A phenylalanine on a strand of ribosome-binding factor A from Bdellovibrionales stands out in the site considered here, an aromatic ring among loops, aliphatic side chains and charged groups. We will follow a helical minibinder of 84 residues as a script makes substitutions in it. All structures are models, and every effect on binding is a computed estimate that no experiment has checked.

Target sequence: MTESHRVARIERELYQLVSEFLQYQMPEVLPAFVSVTATEVSPDLKHGRVYFRLVGDKETCAETEAALSEYRKDFQNHVAKNLKTKFCPVLKFLFGRVDQLDPVDEMLMNLKKGRKS

Starting binder: SDIFDKMIEFLEKVKAVRKENPNIPPKLKKKGFKLMFRLLQASDRLAGAMASGEETEEIEEEMEEIMEEIEENLEEIEEEAASQ

In silico complex, binder last:
Amino acid sequence: MTESHRVARIERELYQLVSEFLQYQMPEVLPAFVSVTATEVSPDLKHGRVYFRLVGDKETCAETEAALSEYRKDFQNHVAKNLKTKFCPVLKFLFGRVDQLDPVDEMLMNLKKGRKS
Amino acid sequence: SDIFDKMIEFLEKVKAVRKENPNIPPKLKKKGFKLMFRLLQASDRLAGAMASGEETEEIEEEMEEIMEEIEENLEEIEEEAASQ
Repeated sequence: MTESHRVARIERELYQLVSEFLQYQMPEVLPAFVSVTATEVSPDLKHGRVYFRLVGDKETCAETEAALSEYRKDFQNHVAKNLKTKFCPVLKFLFGRVDQLDPVDEMLMNLKKGRKS
Repeated sequence: SDIFDKMIEFLEKVKAVRKENPNIPPKLKKKGFKLMFRLLQASDRLAGAMASGEETEEIEEEMEEIMEEIEENLEEIEEEAASQ
């Protein structure tokens, strides 16, 4: 197995474990809708990036981001316990969200704009 | 045209219910945002189908089903507020 294939496999395993924790193991219900969009692992396997997408209004996304960051070590422990390698990358969380508009306002703006044209 | 007018009236109702209920339980709030995301994605597909001249009936039916689910979520939100 080449190093690029090994990194890709570990990224997929990381994706699965983080998604599992998010869906089934979180100690509290997050008020935004959250999905894991991607994971990346450095070539030396020491660092991992977990990309989250948050759907909600500005306040809800901020609250949810804070909660996810608060539980980062719980994610780290879950991954360390279940990753099929002896080495577990240190995780960093990155968040993508609709910071300017909530989904309802975005849809209303688009529909009203389309009707005026 | 008719679907767009229906959508605008529907979304104004959603906005009003959310404003009247500022302390929505996280579970119901999450469900609402998930459904709104699905509706947004369907709306984007509708716009694409219209631009390419494709049939839109199935997409419109999907959007109506999602709106029904959102109405159920709104009823749950109002029931929860009344019980508190």

Each design is made from and compared with the parent sequence, meaning the best one so far. The starting binder has no reliably modelled position on the target.

What happens with D5E in the binder's first helix and G48P in its second?

Prediction: The pair is expected to impair binding. Neither the parent nor this design settles into a credible pose, so contacts cannot explain the result. Proline tends to disrupt helices, but its effect cannot be separated from that of the glutamate.

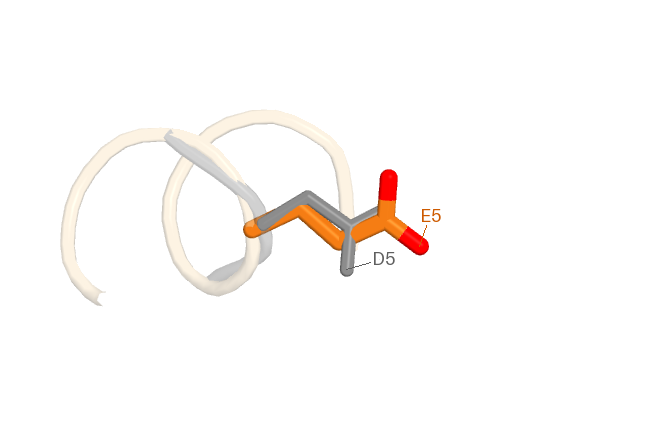
D5E with the old binder overlaid on the new pose, the old side chain gray and the new one orange; target residues, blue in these close-ups, are too distant to appear. Each close-up shows one of several predicted models, with close polar atoms joined by dashes; the text follows the consensus of the predictions, so the two can differ.

How does the binder fare with M7T and L11F, both in the first helix?

Prediction: Modelled binding weakens. One position becomes smaller and more polar, the other aromatic, but the placement remains uncertain and neither can be singled out.

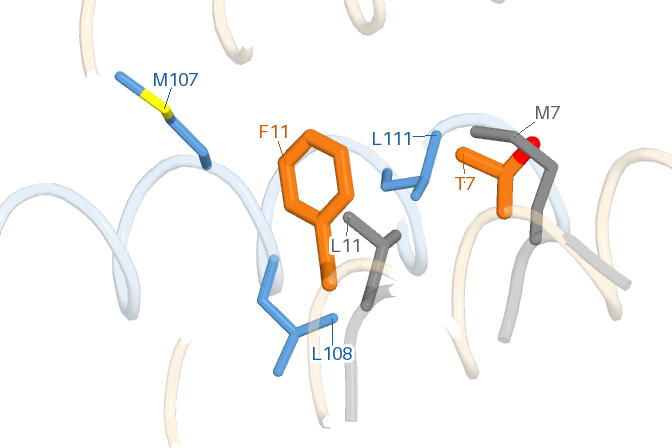
L11F and M7T, with target Met107, Leu108 and Leu111.

What about I8F alone, on the same helix?

Prediction: This is predicted to impair binding. A flat ring replaces a branched aliphatic side chain, and there is still no dependable interface to tell us why that matters.

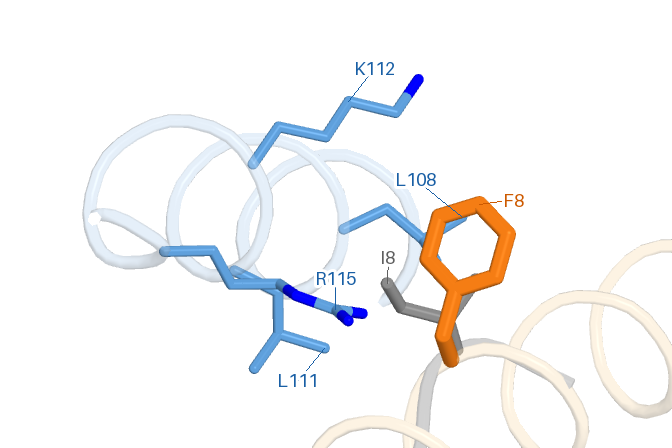
I8F, with target Leu108, Leu111, Lys112 and Arg115.

What does M36W do in the second helix?

Prediction: Tryptophan is expected to impair binding. It is bulkier and stiffer than methionine, though without a trustworthy pose a poor fit is only a guess.

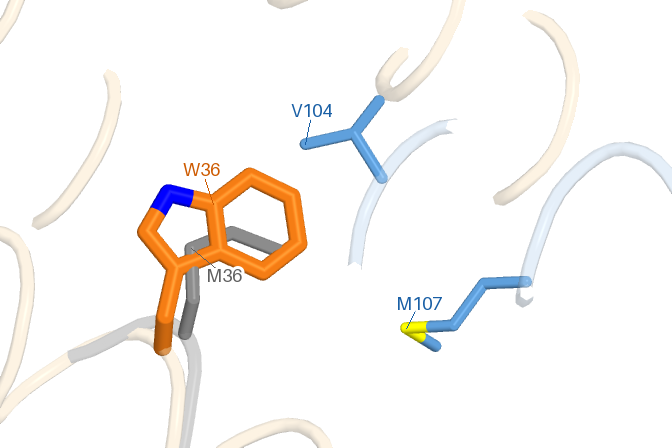
M36W, with target Val104 and Met107.

Suppose E12R reverses a charge on the first helix. What follows?

Prediction: Computed binding declines. The binder's position is unresolved with either charge, leaving no contacts to interpret.

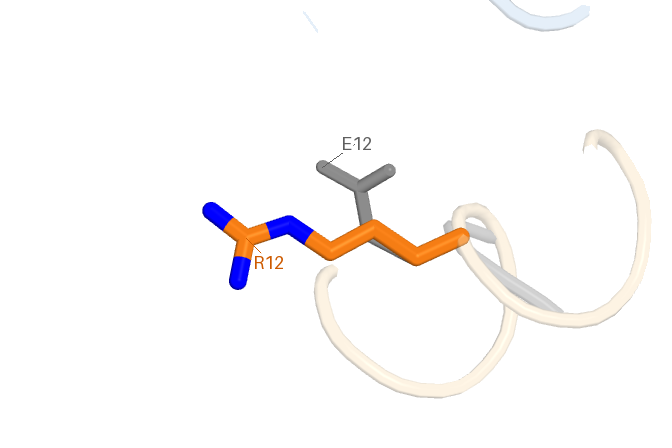
E12R, with no target residue near enough to draw.

Where do M7Y in the first helix and F33E in the second take the design?

Prediction: Together they are predicted to impair binding. The binder gains a ring on one helix and trades a ring for an acid on the other, again without a clear pose. The starting sequence remains the parent.

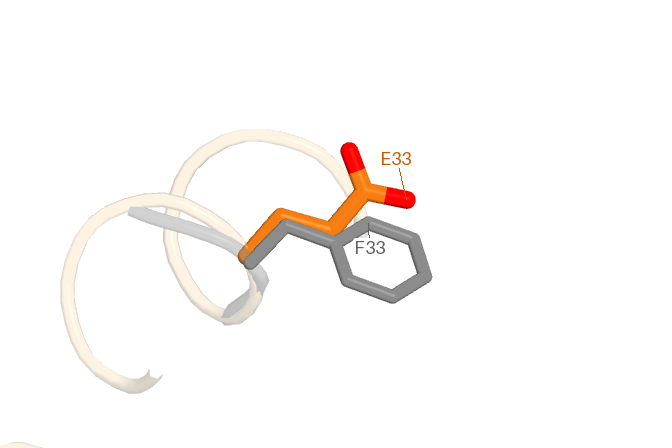
F33E, with no target residue within drawing range.

What if F33Y adds a hydroxyl to the binder's ring in the second helix?

Prediction: This is predicted to improve binding greatly, and a well-defined pose emerges. Binder Tyr33 lies against target Val55, Gly56, Thr60 and Pro103, and hydrogen bonds to both the backbone and the side chain of Asp57. Phenylalanine offers a similar ring but cannot make those bonds, so the hydroxyl probably fixes the ring in place. F33Y enters the parent sequence.

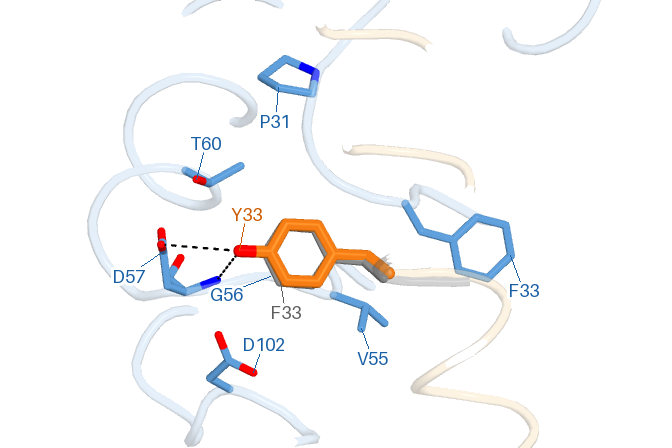
F33Y, with target residues including Val55, Gly56, Asp57, Thr60 and Asp102.

How does this parent respond to E12A and R18Y in the first helix?

Prediction: The combination is expected to impair binding. Binder Glu12 had rested on target Leu108 and formed a salt bridge with Lys112, whereas alanine keeps no steady contact. Binder Arg18 had paired with target Asp102, whereas tyrosine leans on Leu101.

The pose also shifts. Binder Met7 picks up target Met107, and binder Tyr33 packs against target Phe33 and Asp57. However, binder Ile8 leaves target Leu111, Leu11 leaves Leu108, and Lys15 loses its salt bridge to Asp105. The first helix seems to lose its seating, though either substitution could be responsible.

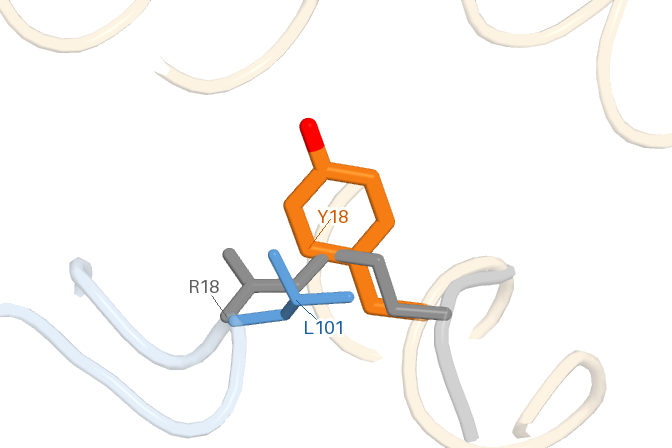
R18Y, with target Leu101 and the old binder overlaid on the new pose.

What is the effect of M36A, about a helical turn from binder Tyr33?

Prediction: Alanine is predicted to impair binding severely. Methionine had covered target Pro103 and Val104, at the start of a helix, and without it the pose becomes unreliable. A methyl group is probably too short to fill that space.

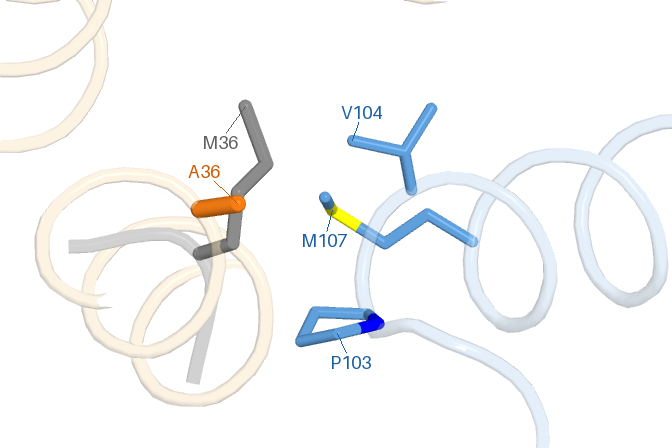
M36A, with target Pro103, Val104 and Met107.

What comes of K30R, early in the second helix?

Prediction: Modelled binding is essentially unchanged. Like lysine, arginine touches target Pro31 and Ala32, and its backbone hydrogen bonds to that of Pro31. It also reaches target Phe33, to no evident benefit. The parent keeps Lys30.

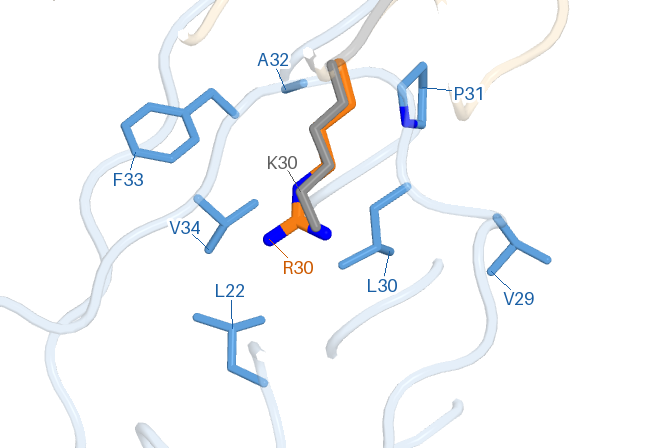
K30R, with the target stretch from Val29 to Val34 and Leu22.

And if the second helix takes K30H together with L40Q?

Prediction: This pair is expected to improve binding. Binder His30 keeps the contacts with target Pro31 and Ala32, touches Phe33, and adds hydrogen bonds to the backbone of Leu30 and Ala32. Further along, binder Leu40 had packed against target Glu106 and Met107; glutamine still meets Met107 and now hydrogen bonds to Glu106.

Both substitutions plausibly give polar groups on the target a partner, but their shares of the gain are unknown. It comes despite binder Lys15 losing touch with target Val104 and Leu108, and binder Pro26 with target Val29. Both are carried forward.

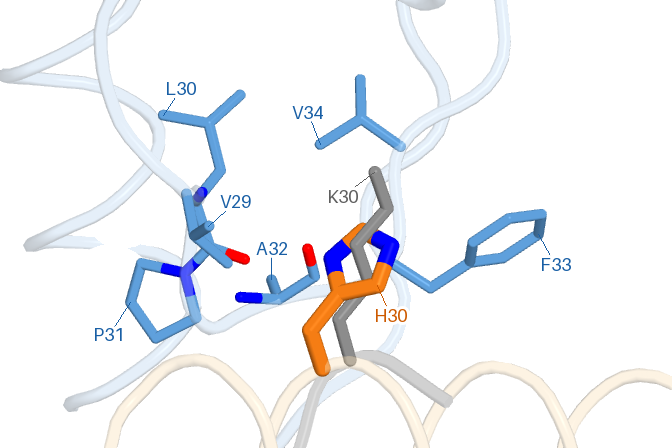
K30H, with target Val29, Leu30, Pro31, Ala32, Phe33 and Val34.

What happens when M36R places a long, basic side chain in the second helix?

Prediction: A large loss of binding is predicted. In this parent, binder Met36 spans target Pro103, Val104 and Met107, while arginine retains only Val104. Its bulky, charged tip is likely a poor match for this nonpolar patch.

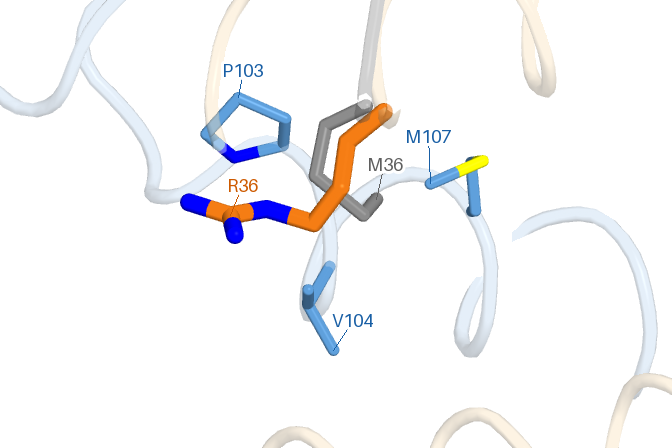
M36R, with target Pro103, Val104 and Met107.

How does V14H in the first helix turn out?

Prediction: It is expected to impair binding sharply. Binder Val14 only grazes target Val104, yet with histidine the model no longer places the binder with confidence. So light a contact hardly explains the loss. The larger, polar ring may crowd the interface or disturb the binder's own packing.

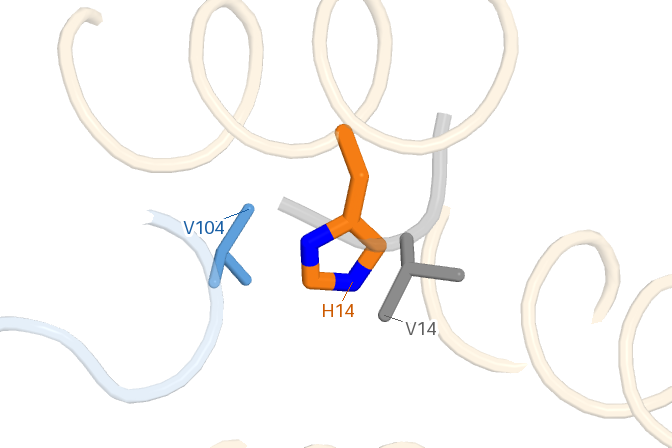
V14H, with target Val104.

What does exchanging one base for another, R18K in the first helix, do?

Prediction: Lysine is predicted to improve binding. In the current parent, binder Arg18 merely brushes target Asp102 and Val104, while Lys18 forms a salt bridge with Asp102. Binder Tyr33 also switches its hydrogen bond from the side chain of target Asp57 to Asp102. The smaller charged group may let both binder residues share that acid. R18K is kept.

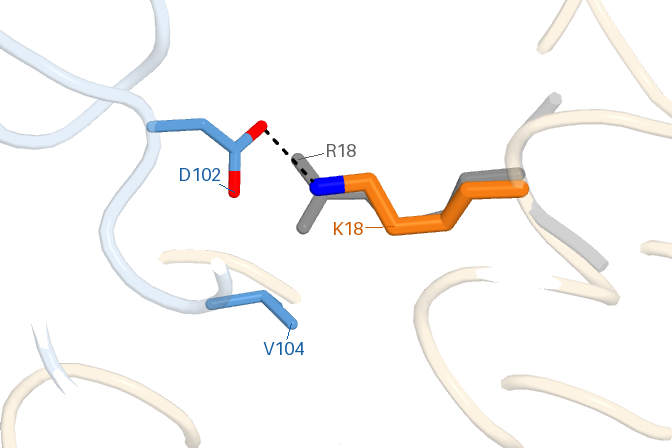
R18K, with target Asp102 and Val104.

What about a neutral amide in the second helix, through M36Q?

Prediction: Computed binding improves. Glutamine stays against target Pro103 and Val104 but gives up methionine's contact with Met107, and the hydrogen bond from binder Gln40 to target Glu106 shows up again. Glutamine is close to methionine in size and also uncharged, which may preserve the fit, though the contacts only partly explain the gain. The parent sequence now carries Gln36.

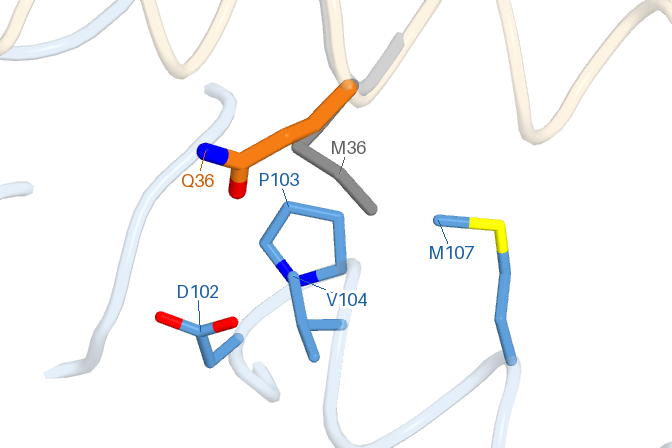
M36Q, with target Asp102, Pro103, Val104 and Met107.

From this parent, what does Q36R do at the same position?

Prediction: Arginine is expected to impair binding heavily. Where glutamine sat on target Pro103 and Val104, no dependable pose remains. Taken with the tryptophan, alanine and earlier arginine designs, this suggests that the position needs a medium-sized, flexible side chain without a charge.

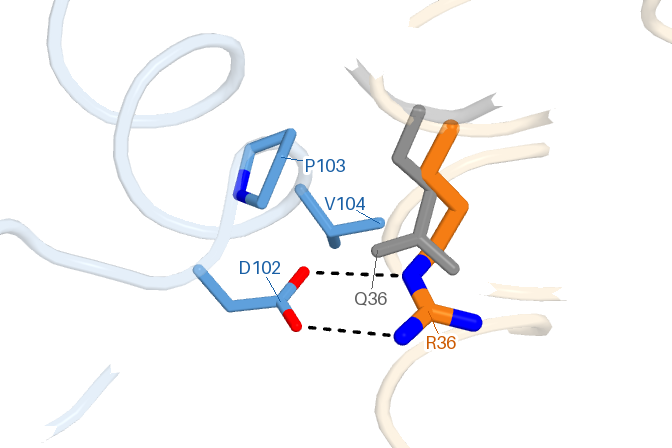
Q36R, with target Asp102, Pro103 and Val104.

What follows from the charge reversal E12K in the first helix?

Prediction: Little change in binding is predicted. Binder Glu12 had packed on target Leu108 and paired with Lys112; lysine loses the salt bridge and scarcely reaches Leu108. Binder Ile8 also loses contact with target Lys112. The salt bridge therefore seems dispensable in this parent, perhaps because water competes for the charges. Glu12 stays.

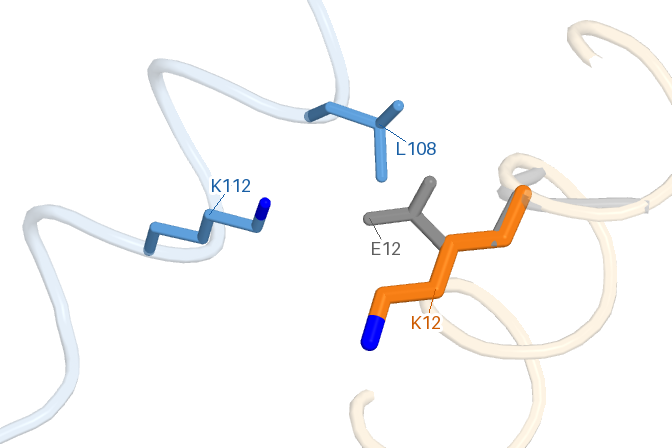
E12K, with target Leu108 and Lys112.

The best design overall carries R18K, K30H, F33Y, M36Q and L40Q. It has a confidently modelled interface and is predicted to bind far better than the starting binder.

Final binder: SDIFDKMIEFLEKVKAVKKENPNIPPKLKHKGYKLQFRLQQASDRLAGAMASGEETEEIEEEMEEIMEEIEENLEEIEEEAASQ

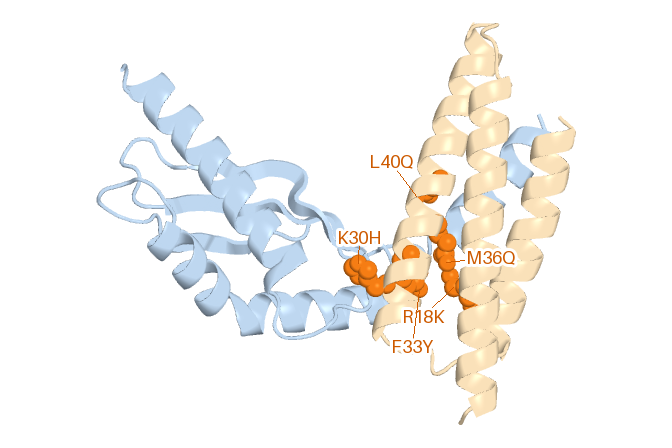
The whole final complex, with the target pale blue, the binder pale orange and the side chains that differ from the start as orange spheres.

The predictions favor, above all, a tyrosine at binder position 33, with its ring against target Val55, Gly56, Thr60 and Pro103 and hydrogen bonds to the Asp57 backbone and a nearby aspartate. At position 36 they favor a medium-sized, uncharged side chain over target Pro103 and Val104, glutamine ahead of methionine. At position 18 they favor lysine, paired with target Asp102. Histidine at 30, bonding to the target's loop backbone, and glutamine at 40, bonding to Glu106, are supported as a pair.

Around these, the model lays binder Phe4, Met7, Ile8, Leu11, Val14 and Leu39 along the nonpolar helical face formed by target Val104, Met107, Leu108 and Leu111. Binder Phe37 covers target Phe33, Arg53 and Val55. Binder Asp5, Glu12 and Lys15 pair with target Arg115, Lys112 and Asp105, respectively, although the Glu12 pairing appears optional.

The predictions argue most strongly against alanine or arginine at binder position 36 and histidine at 14. They also disfavor combining alanine at 12 with tyrosine at 18. Tryptophan at 36, phenylalanine at 8 and arginine at 12 are less certain warnings, since they were tried only before the binder had a defined pose.